The starting design is an antibody Fv directed at a KH domain-containing protein from Pentapetalae. It sits mainly on a helical face of the target, held there largely by its heavy chain (HC), with a smaller part played by its light chain (LC). Nothing here has been assayed: the structures and all effects on binding are a model's predictions.

Target: MPLSRLPPPSAVEMVIPGHAVGKVMGKGGSNIDNIRKISGAAVDIIDSKSSRGDQIAIISGTQEQKRAAENLIQAFIMAT

Starting design: VH: QVQLQQSRAELARPGASVKMSCKASGYDFIFYGIQWVKQRPGQALEWIGYIHILFPIKKNNQKFKDKATLTADKSSSTAYMQLSSLTSDDSAVYYCARGIPPFDYWGQGTTLTVSS VL: DIVLTQSPAILSVTPGDSVSLSCRASQSVSDELHWYQQRSHESPRLLITYASSLKSGIPSRFSGNGSGTDFTLNINSVETEDFGMYFCQQTGTRPPTFGGGTKLEIK

Numbering runs sequentially along each chain, and residues without an HC or LC label belong to the target.

In CDR-H1, HC Phe31 rests on Ile38 and Ala68, and HC Tyr32 on Arg67 and Asn71. CDR-H2 covers a mostly nonpolar patch of Ala75, Phe76, Met78 and Ala79, and also reaches Asn34 and Ile38. HC Ile100 in CDR-H3 lies against Gln74. Framework HC Trp47 and LC Pro96 meet Met78, while LC Arg94 hydrogen-bonds to Thr80. This design is the first running best.

Is mutating HC proline 101 to arginine harmful or helpful?

Prediction: Helpful, apparently. The CDR-H3 proline has no stable contact, and the arginine only grazes Gln74. HC Ile30 gains Ile38, but HC Tyr32 loses Arg67, HC His52 loses Ala75 and HC Lys59 loses Ala79. These contacts do not explain the gain, though removing proline may let the loop settle more comfortably. This variant becomes the running best.

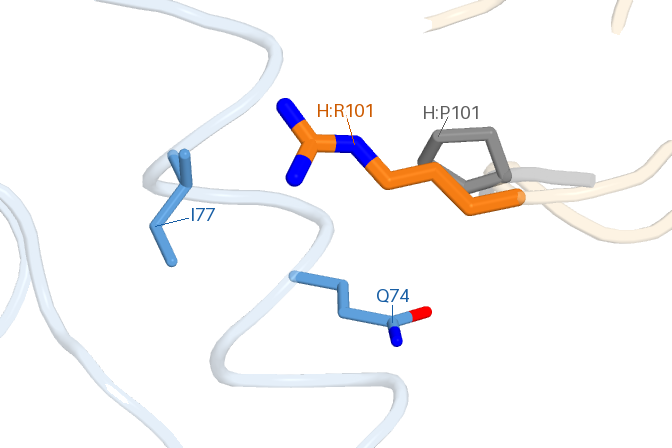
HC proline 101 to arginine beside Gln74 and Ile77, with the old side chain gray, the new one orange and target residues blue. Only one of the repeated predictions is pictured each time, with dashes for its possible hydrogen bonds; the text goes by what most predictions agree on, which may be fewer bonds.

Do HC phenylalanine 31 to tyrosine and HC glycine 99 to aspartate make a better or a worse binder?

Prediction: A much worse binder. HC Phe31 lies on Ile38 and Ala68 and bonds to Asn71 through its backbone, while HC Gly99 brushes Asn71. The variant cannot be placed reliably on the target. An added hydroxyl or carboxylate may be hard to accommodate, but neither is tested alone.

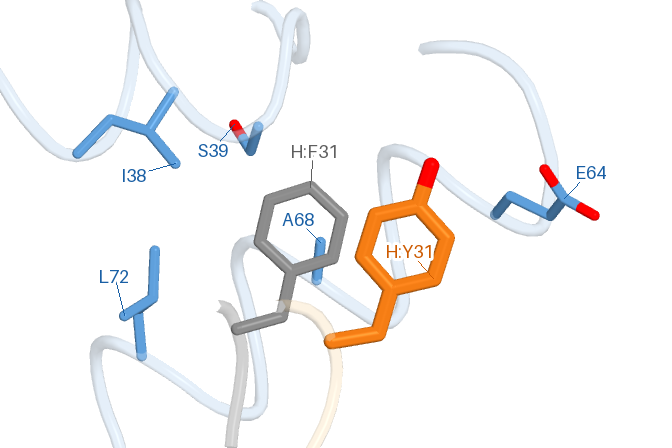
HC phenylalanine 31 to tyrosine, with Ile38, Glu64, Ala68 and Leu72.

How do HC tyrosine 32 to asparagine and HC arginine 101 to tyrosine alter the interaction?

Prediction: It is greatly diminished. The HC Tyr32 ring covers Asn71 and HC Arg101 skims Gln74; with both replaced, the binding mode becomes uncertain. Asparagine offers far less packing surface than tyrosine, a plausible cost, although the CDR-H3 mutation could also be responsible.

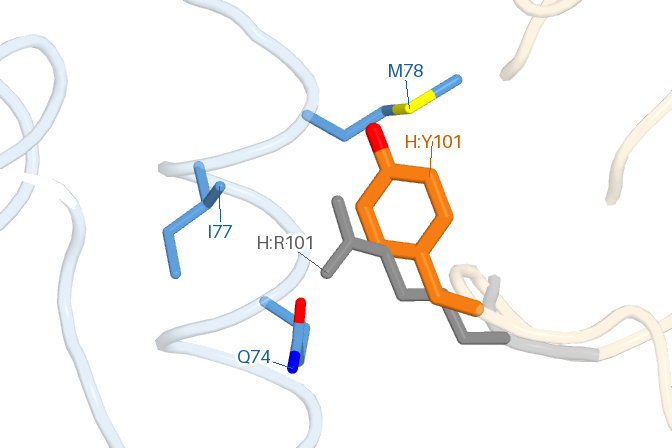
HC arginine 101 to tyrosine, with Gln74, Ile77 and Met78.

Would HC isoleucine 30 to glutamate, with HC glycine 99 to aspartate, count as affinity maturation?

Prediction: No, affinity erodes sharply. No dependable pose emerges. HC Ile30 makes a nonpolar contact with Ile38 that glutamate is poorly suited to replace, and the aspartate adds bulk and charge close to Asn71. Either could be the obstacle.

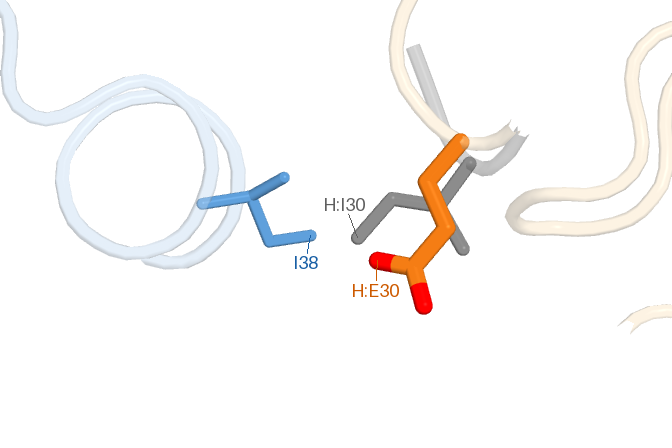
HC isoleucine 30 to glutamate, next to Ile38.

Which binds more tightly, the running best or a variant with HC leucine 54 to asparagine and HC phenylalanine 55 to proline?

Prediction: The running best does. In CDR-H2, HC Leu54 rests on Ile38, whereas the asparagine merely brushes Phe76. The proline trades the phenylalanine's contacts with Asn34 and Phe76 for Ala75, Phe76 and Ala79. The binder shifts: HC His52 regains Ala75, but HC Ile30 leaves Ile38, HC Phe31 leaves Ala68 and HC Trp47 leaves Met78. Reshaping this loop seems to disturb packing well beyond it.

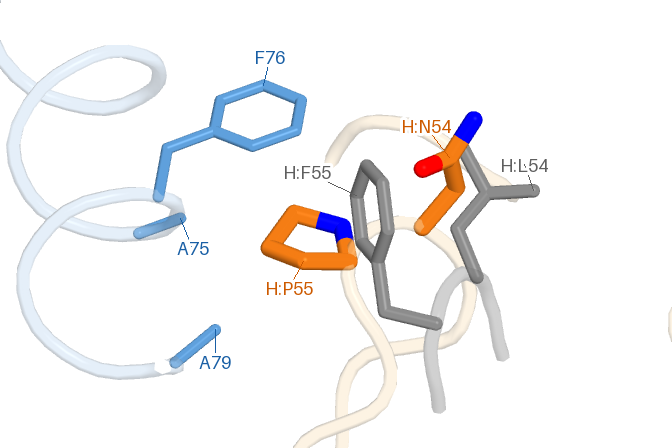
HC leucine 54 to asparagine and HC phenylalanine 55 to proline near Ala75, Phe76 and Ala79, with the old binder overlaid on the variant's pose.

With HC leucine 54 to glutamine and HC isoleucine 100 to glycine, does the variant bind more tightly or more loosely?

Prediction: More tightly than the running best. Glutamine, longer than asparagine, preserves the leucine's contact with Ile38. HC Ile100 packs against Gln74, Ala75 and Met78; the glycine instead makes backbone hydrogen bonds to Asn71 and Gln74, perhaps because the loop can approach more closely. HC Phe55 adds Leu72 and Ala75, HC His52 swaps Leu72 for Ala75, and HC Ile30 loses Ile38. The credit cannot be divided, and both mutations are carried forward.

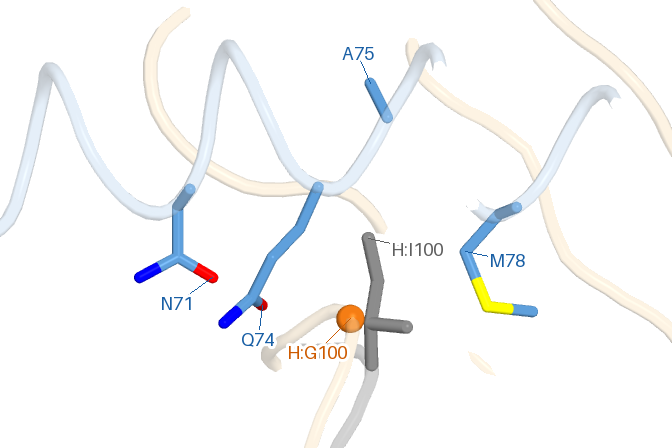
HC isoleucine 100 to glycine, with Asn71, Gln74, Ala75 and Met78.

Is pairing HC tyrosine 50 to asparagine with HC histidine 52 to serine harmful or helpful?

Prediction: Very harmful, apparently. Both CDR-H2 rings rest on Ala75, and HC Tyr50 also covers Met78. The variant has no trustworthy pose, probably because two small polar side chains cannot fill the space over this nonpolar patch.

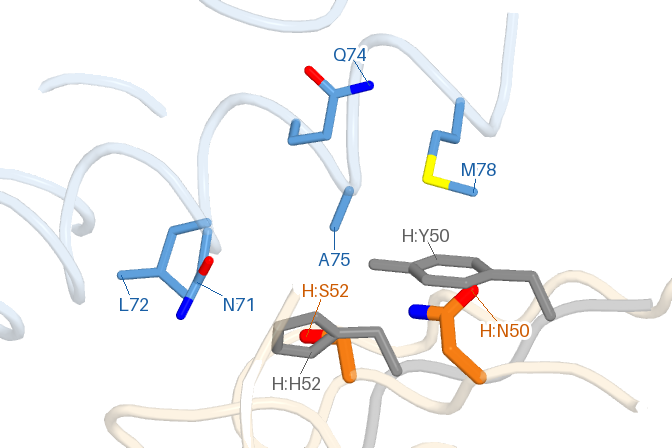
HC tyrosine 50 to asparagine and HC histidine 52 to serine, with Asn71, Gln74, Ala75 and Met78.

Do HC phenylalanine 31 to leucine and HC lysine 59 to arginine give a better or a worse binder?

Prediction: Neither; it stays comparable. Leucine keeps the packing on Ile38 and Ala68, suggesting that a ring is dispensable there. Where the lysine grazes Met78 and Ala79, arginine packs against Ala79 and hydrogen-bonds to its backbone, but also nears the positively charged Lys23. HC Ile30 recovers Ile38, while HC Gly100 loses its bond to Gln74. Gains and losses may cancel, and neither mutation is kept.

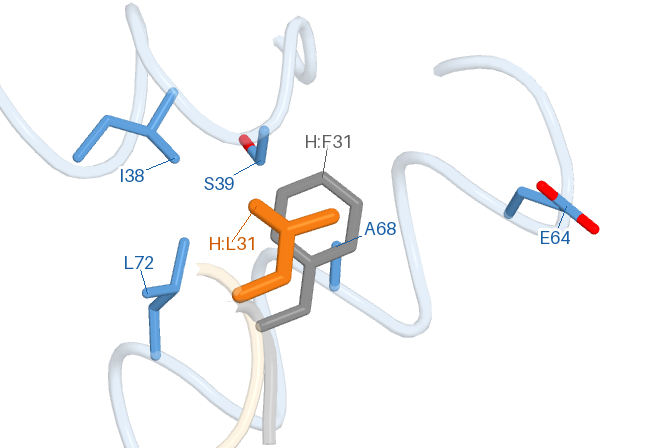
HC phenylalanine 31 to leucine, with Ile38, Glu64, Ala68 and Leu72.

How does LC glutamate 32 to tyrosine alter the interaction?

Prediction: It is strongly diminished. This CDR-L1 glutamate has no lasting target contact. The tyrosine just reaches Val15, and HC Lys59 gains packing on Ala79. Nothing in these contacts accounts for so large a drop.

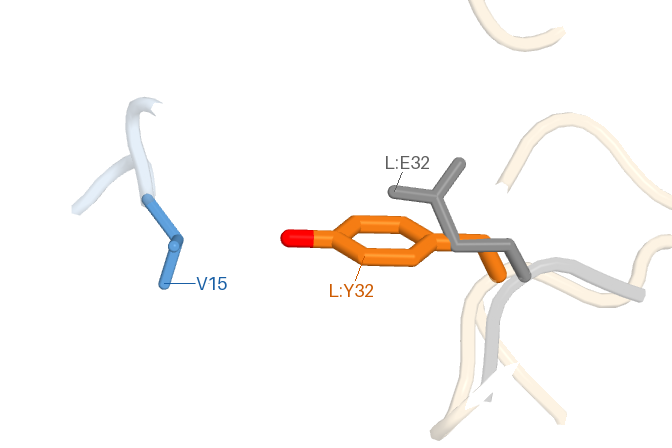
LC glutamate 32 to tyrosine, near Val15.

Would HC phenylalanine 55 to leucine, with LC arginine 94 to lysine, mature affinity?

Prediction: No, it erodes affinity severely. HC Phe55 spans Leu72, Ala75 and Phe76, but leucine only skims Leu72. HC His52 also loses Ala75, and HC Gln54 loses Ile38. In CDR-L3, lysine retains the arginine's hydrogen bonds to the backbone of Met78 and Thr80, adds one to Ile77 and gains packing on Met78. The lost CDR-H2 packing therefore looks the likelier cause, though it is not isolated.

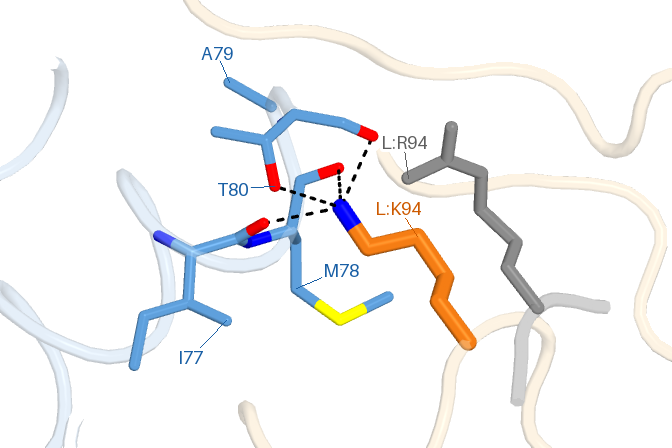
LC arginine 94 to lysine, with Ile77, Met78, Ala79 and Thr80.

Compare the running best with a variant carrying HC glycine 99 to asparagine and LC arginine 94 to proline: which binds more tightly?

Prediction: The running best, by a wide margin. The variant finds no convincing placement. Proline cannot donate the arginine's hydrogen bonds to Met78 and Thr80, and asparagine may crowd the spot where HC Gly99 approaches Asn71.

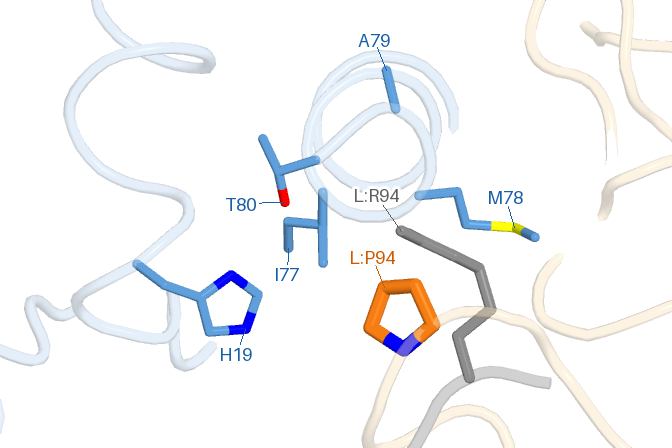
LC arginine 94 to proline, with His19, Ile77, Met78 and Thr80.

Does HC aspartate 104 to glutamate make binding tighter or looser?

Prediction: Far looser. This CDR-H3 aspartate makes no consistent target contact in the running best, yet adding one methylene leaves the pose in doubt. The contacts offer no explanation; the shorter side chain may help support the loop.

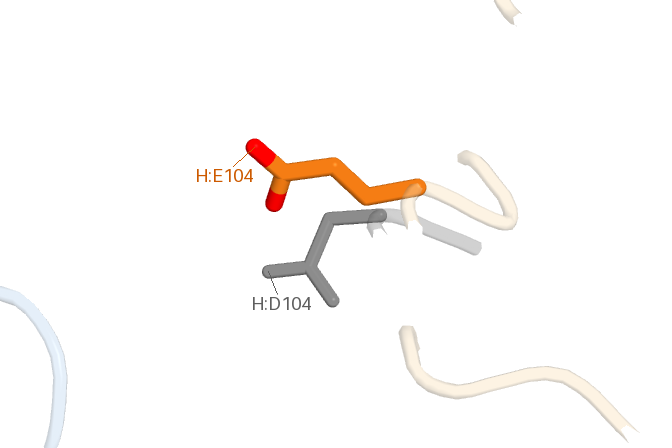
HC aspartate 104 to glutamate, with no target residue close enough to draw.

Is combining HC phenylalanine 31 to asparagine with HC tyrosine 50 to leucine harmful or helpful?

Prediction: Decidedly harmful, it seems. Asparagine keeps Ala68 but loses Ile38, while leucine still meets Ala75 and Met78. HC Tyr32 gains Ala68, but HC His52 and HC Phe55 leave Ala75 for Leu72 and Ile35 respectively, and HC Ile57 loses Ala79. The two smaller side chains may seat the loops less well.

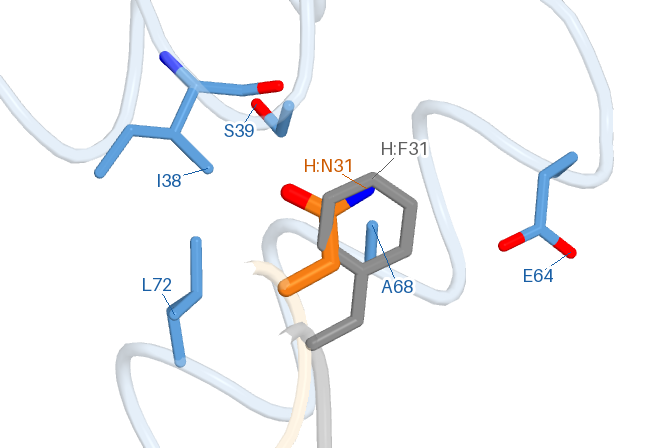
HC phenylalanine 31 to asparagine, with Ile38, Glu64, Ala68 and Leu72.

Does HC isoleucine 30 to glutamate, on its own, make a better or a worse binder?

Prediction: A far worse binder. HC Ile30 only brushes Ile38 and Leu72 at this stage, yet the variant has no reliable pose. This mutation alone suffices for the loss, perhaps because a carboxylate gives up water beside nonpolar residues without finding a partner.

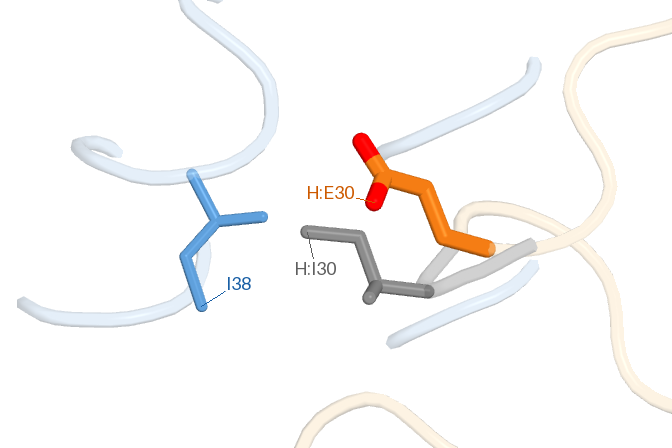
HC isoleucine 30 to glutamate, beside Ile38.

How do HC phenylalanine 31 to lysine and LC lysine 55 to glutamate alter the interaction?

Prediction: It is greatly enhanced. The new lysine preserves the phenylalanine's packing on Ile38 and Ala68, presumably through its hydrocarbon stem, and adds a salt bridge to Glu64. In CDR-L2, glutamate replaces a lysine with no stable contact and forms a salt bridge to Arg67. HC Ile30 regains Ile38, and HC Tyr32 packs on Ala68 and hydrogen-bonds to its backbone, although LC Arg94 loses its packing on Thr80. Matching both target charges plausibly drives the gain, with each mutation's share unknown. Both join the running best.

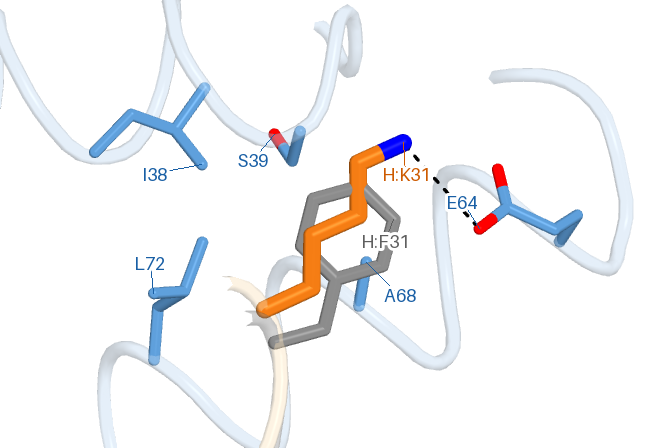
HC phenylalanine 31 to lysine, with Ile38, Glu64, Ala68 and Leu72.

Would HC tyrosine 32 to arginine be an affinity-maturing change?

Prediction: No, affinity falls steeply. The tyrosine now lies against Arg67, Ala68 and Asn71, with a hydrogen bond to the Ala68 backbone. With arginine, the binder's position becomes uncertain. Losing the ring probably hurts, as it may have with asparagine, and a positive charge beside Arg67 could add to the cost.

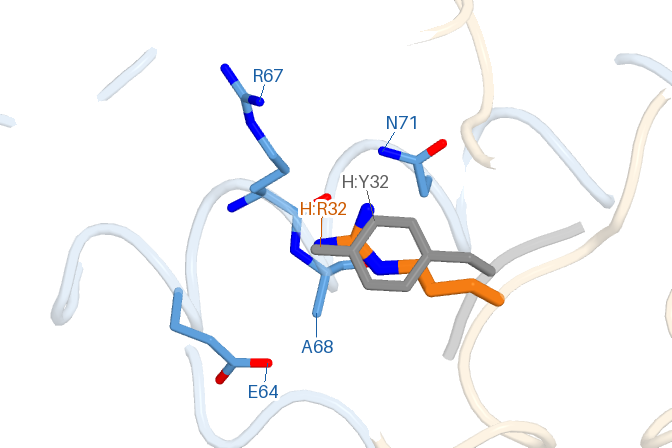
HC tyrosine 32 to arginine overlaid on the earlier pose, with Glu64, Arg67, Ala68 and Asn71.

Which binds more tightly, a variant with HC isoleucine 30 to glutamate and HC glycine 33 to serine, or the running best?

Prediction: The running best, by far. Glutamate only grazes Ile38 and Leu72, where isoleucine packs firmly on Ile38. Serine adds hydrogen bonds to Asn71 that the glycine lacks, HC Tyr50 bonds to the backbone of Ala75 and Ala79, and HC His52 gains Leu72. However, HC Gly100 loses Asn71, HC Ile57 loses Ala79 and HC Lys59 loses Met78. Extra hydrogen bonds do not rescue the variant, and the glutamate's earlier solo result makes it the main suspect.

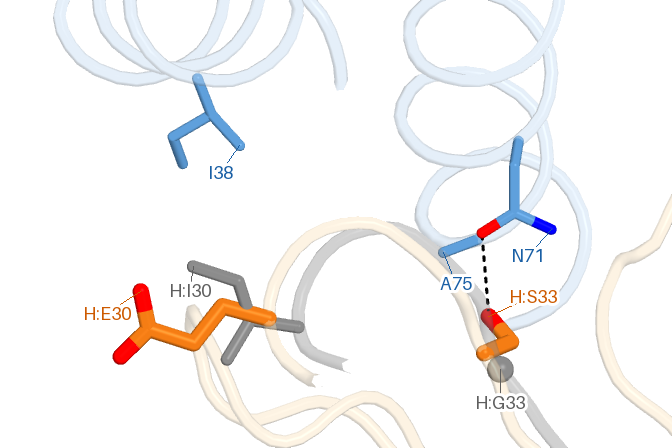
HC isoleucine 30 to glutamate and HC glycine 33 to serine, with Ile38, Asn71 and Ala75.

With HC aspartate 104 to glutamate and LC glutamate 32 to tyrosine, is binding tighter or looser?

Prediction: Much looser. HC Asp104 now has a salt bridge to Arg67, which glutamate keeps while adding packing. The tyrosine, replacing a residue without a stable contact, bonds to the Val15 backbone and rests on Pro17. HC His52 moves from Ala75 to Leu72, HC Ile30 loses Ile38 and HC Lys59 loses Met78. The new contacts may come at the expense of the central fit, and each mutation has already fared badly alone.

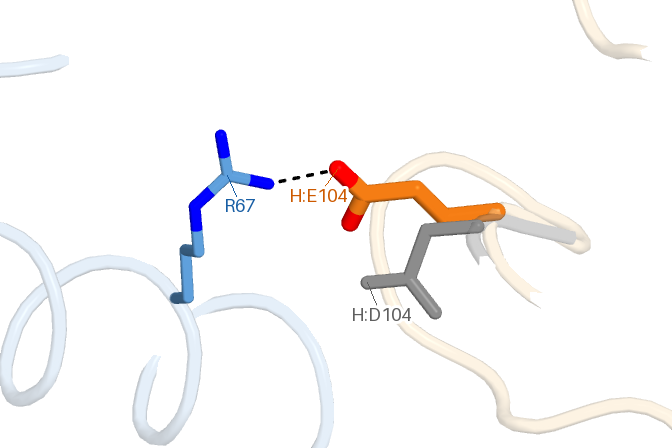
HC aspartate 104 to glutamate, beside Arg67.

The overall best design carries HC phenylalanine 31 to lysine, HC leucine 54 to glutamine, HC isoleucine 100 to glycine, HC proline 101 to arginine and LC lysine 55 to glutamate. It is predicted to bind far better than the starting design, with a confidently modelled interface.

Final design: VH: QVQLQQSRAELARPGASVKMSCKASGYDFIKYGIQWVKQRPGQALEWIGYIHIQFPIKKNNQKFKDKATLTADKSSSTAYMQLSSLTSDDSAVYYCARGGRPFDYWGQGTTLTVSS VL: DIVLTQSPAILSVTPGDSVSLSCRASQSVSDELHWYQQRSHESPRLLITYASSLESGIPSRFSGNGSGTDFTLNINSVETEDFGMYFCQQTGTRPPTFGGGTKLEIK

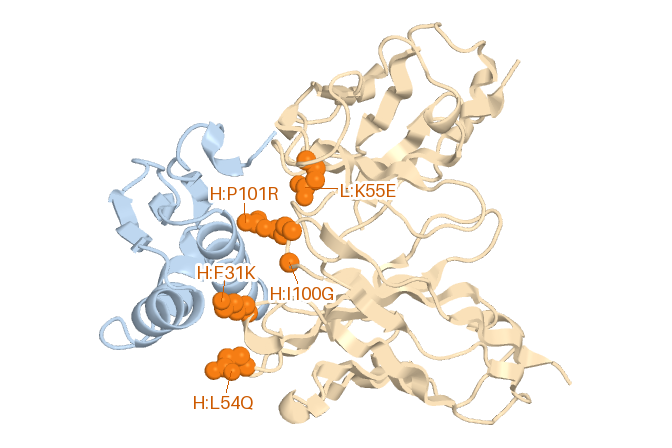
The whole final complex, with the target pale blue, the binder pale orange and side chains that differ from the start as orange spheres.

For this target, the predictions favor nonpolar packing bordered by matched charges. Ile38 suits isoleucine at HC 30 and side chains long enough to reach it at HC 31 and HC 54. The patch of Leu72, Ala75, Phe76, Met78 and Ala79 suits the rings of HC Tyr50, HC His52 and HC Phe55, supported by HC Ile57. HC Tyr32 covers Arg67, Ala68 and Asn71.

Among the polar contacts, the favored arrangement pairs Glu64 with HC Lys31, and Arg67 with LC Glu55 and HC Asp104, which may offset the nearby HC Arg98. Asn71 and Gln74 take backbone hydrogen bonds from CDR-H3, with glycine at HC 100 and arginine at HC 101. The backbone of Met78 and Thr80 suits a donor such as LC Arg94.

The predictions disfavor glutamate at HC 30 or HC 104, arginine at HC 32 and tyrosine at LC 32. Shrinking the CDR-H2 rings or giving HC Gly99 a side chain also looks risky, although those changes appear only alongside other mutations.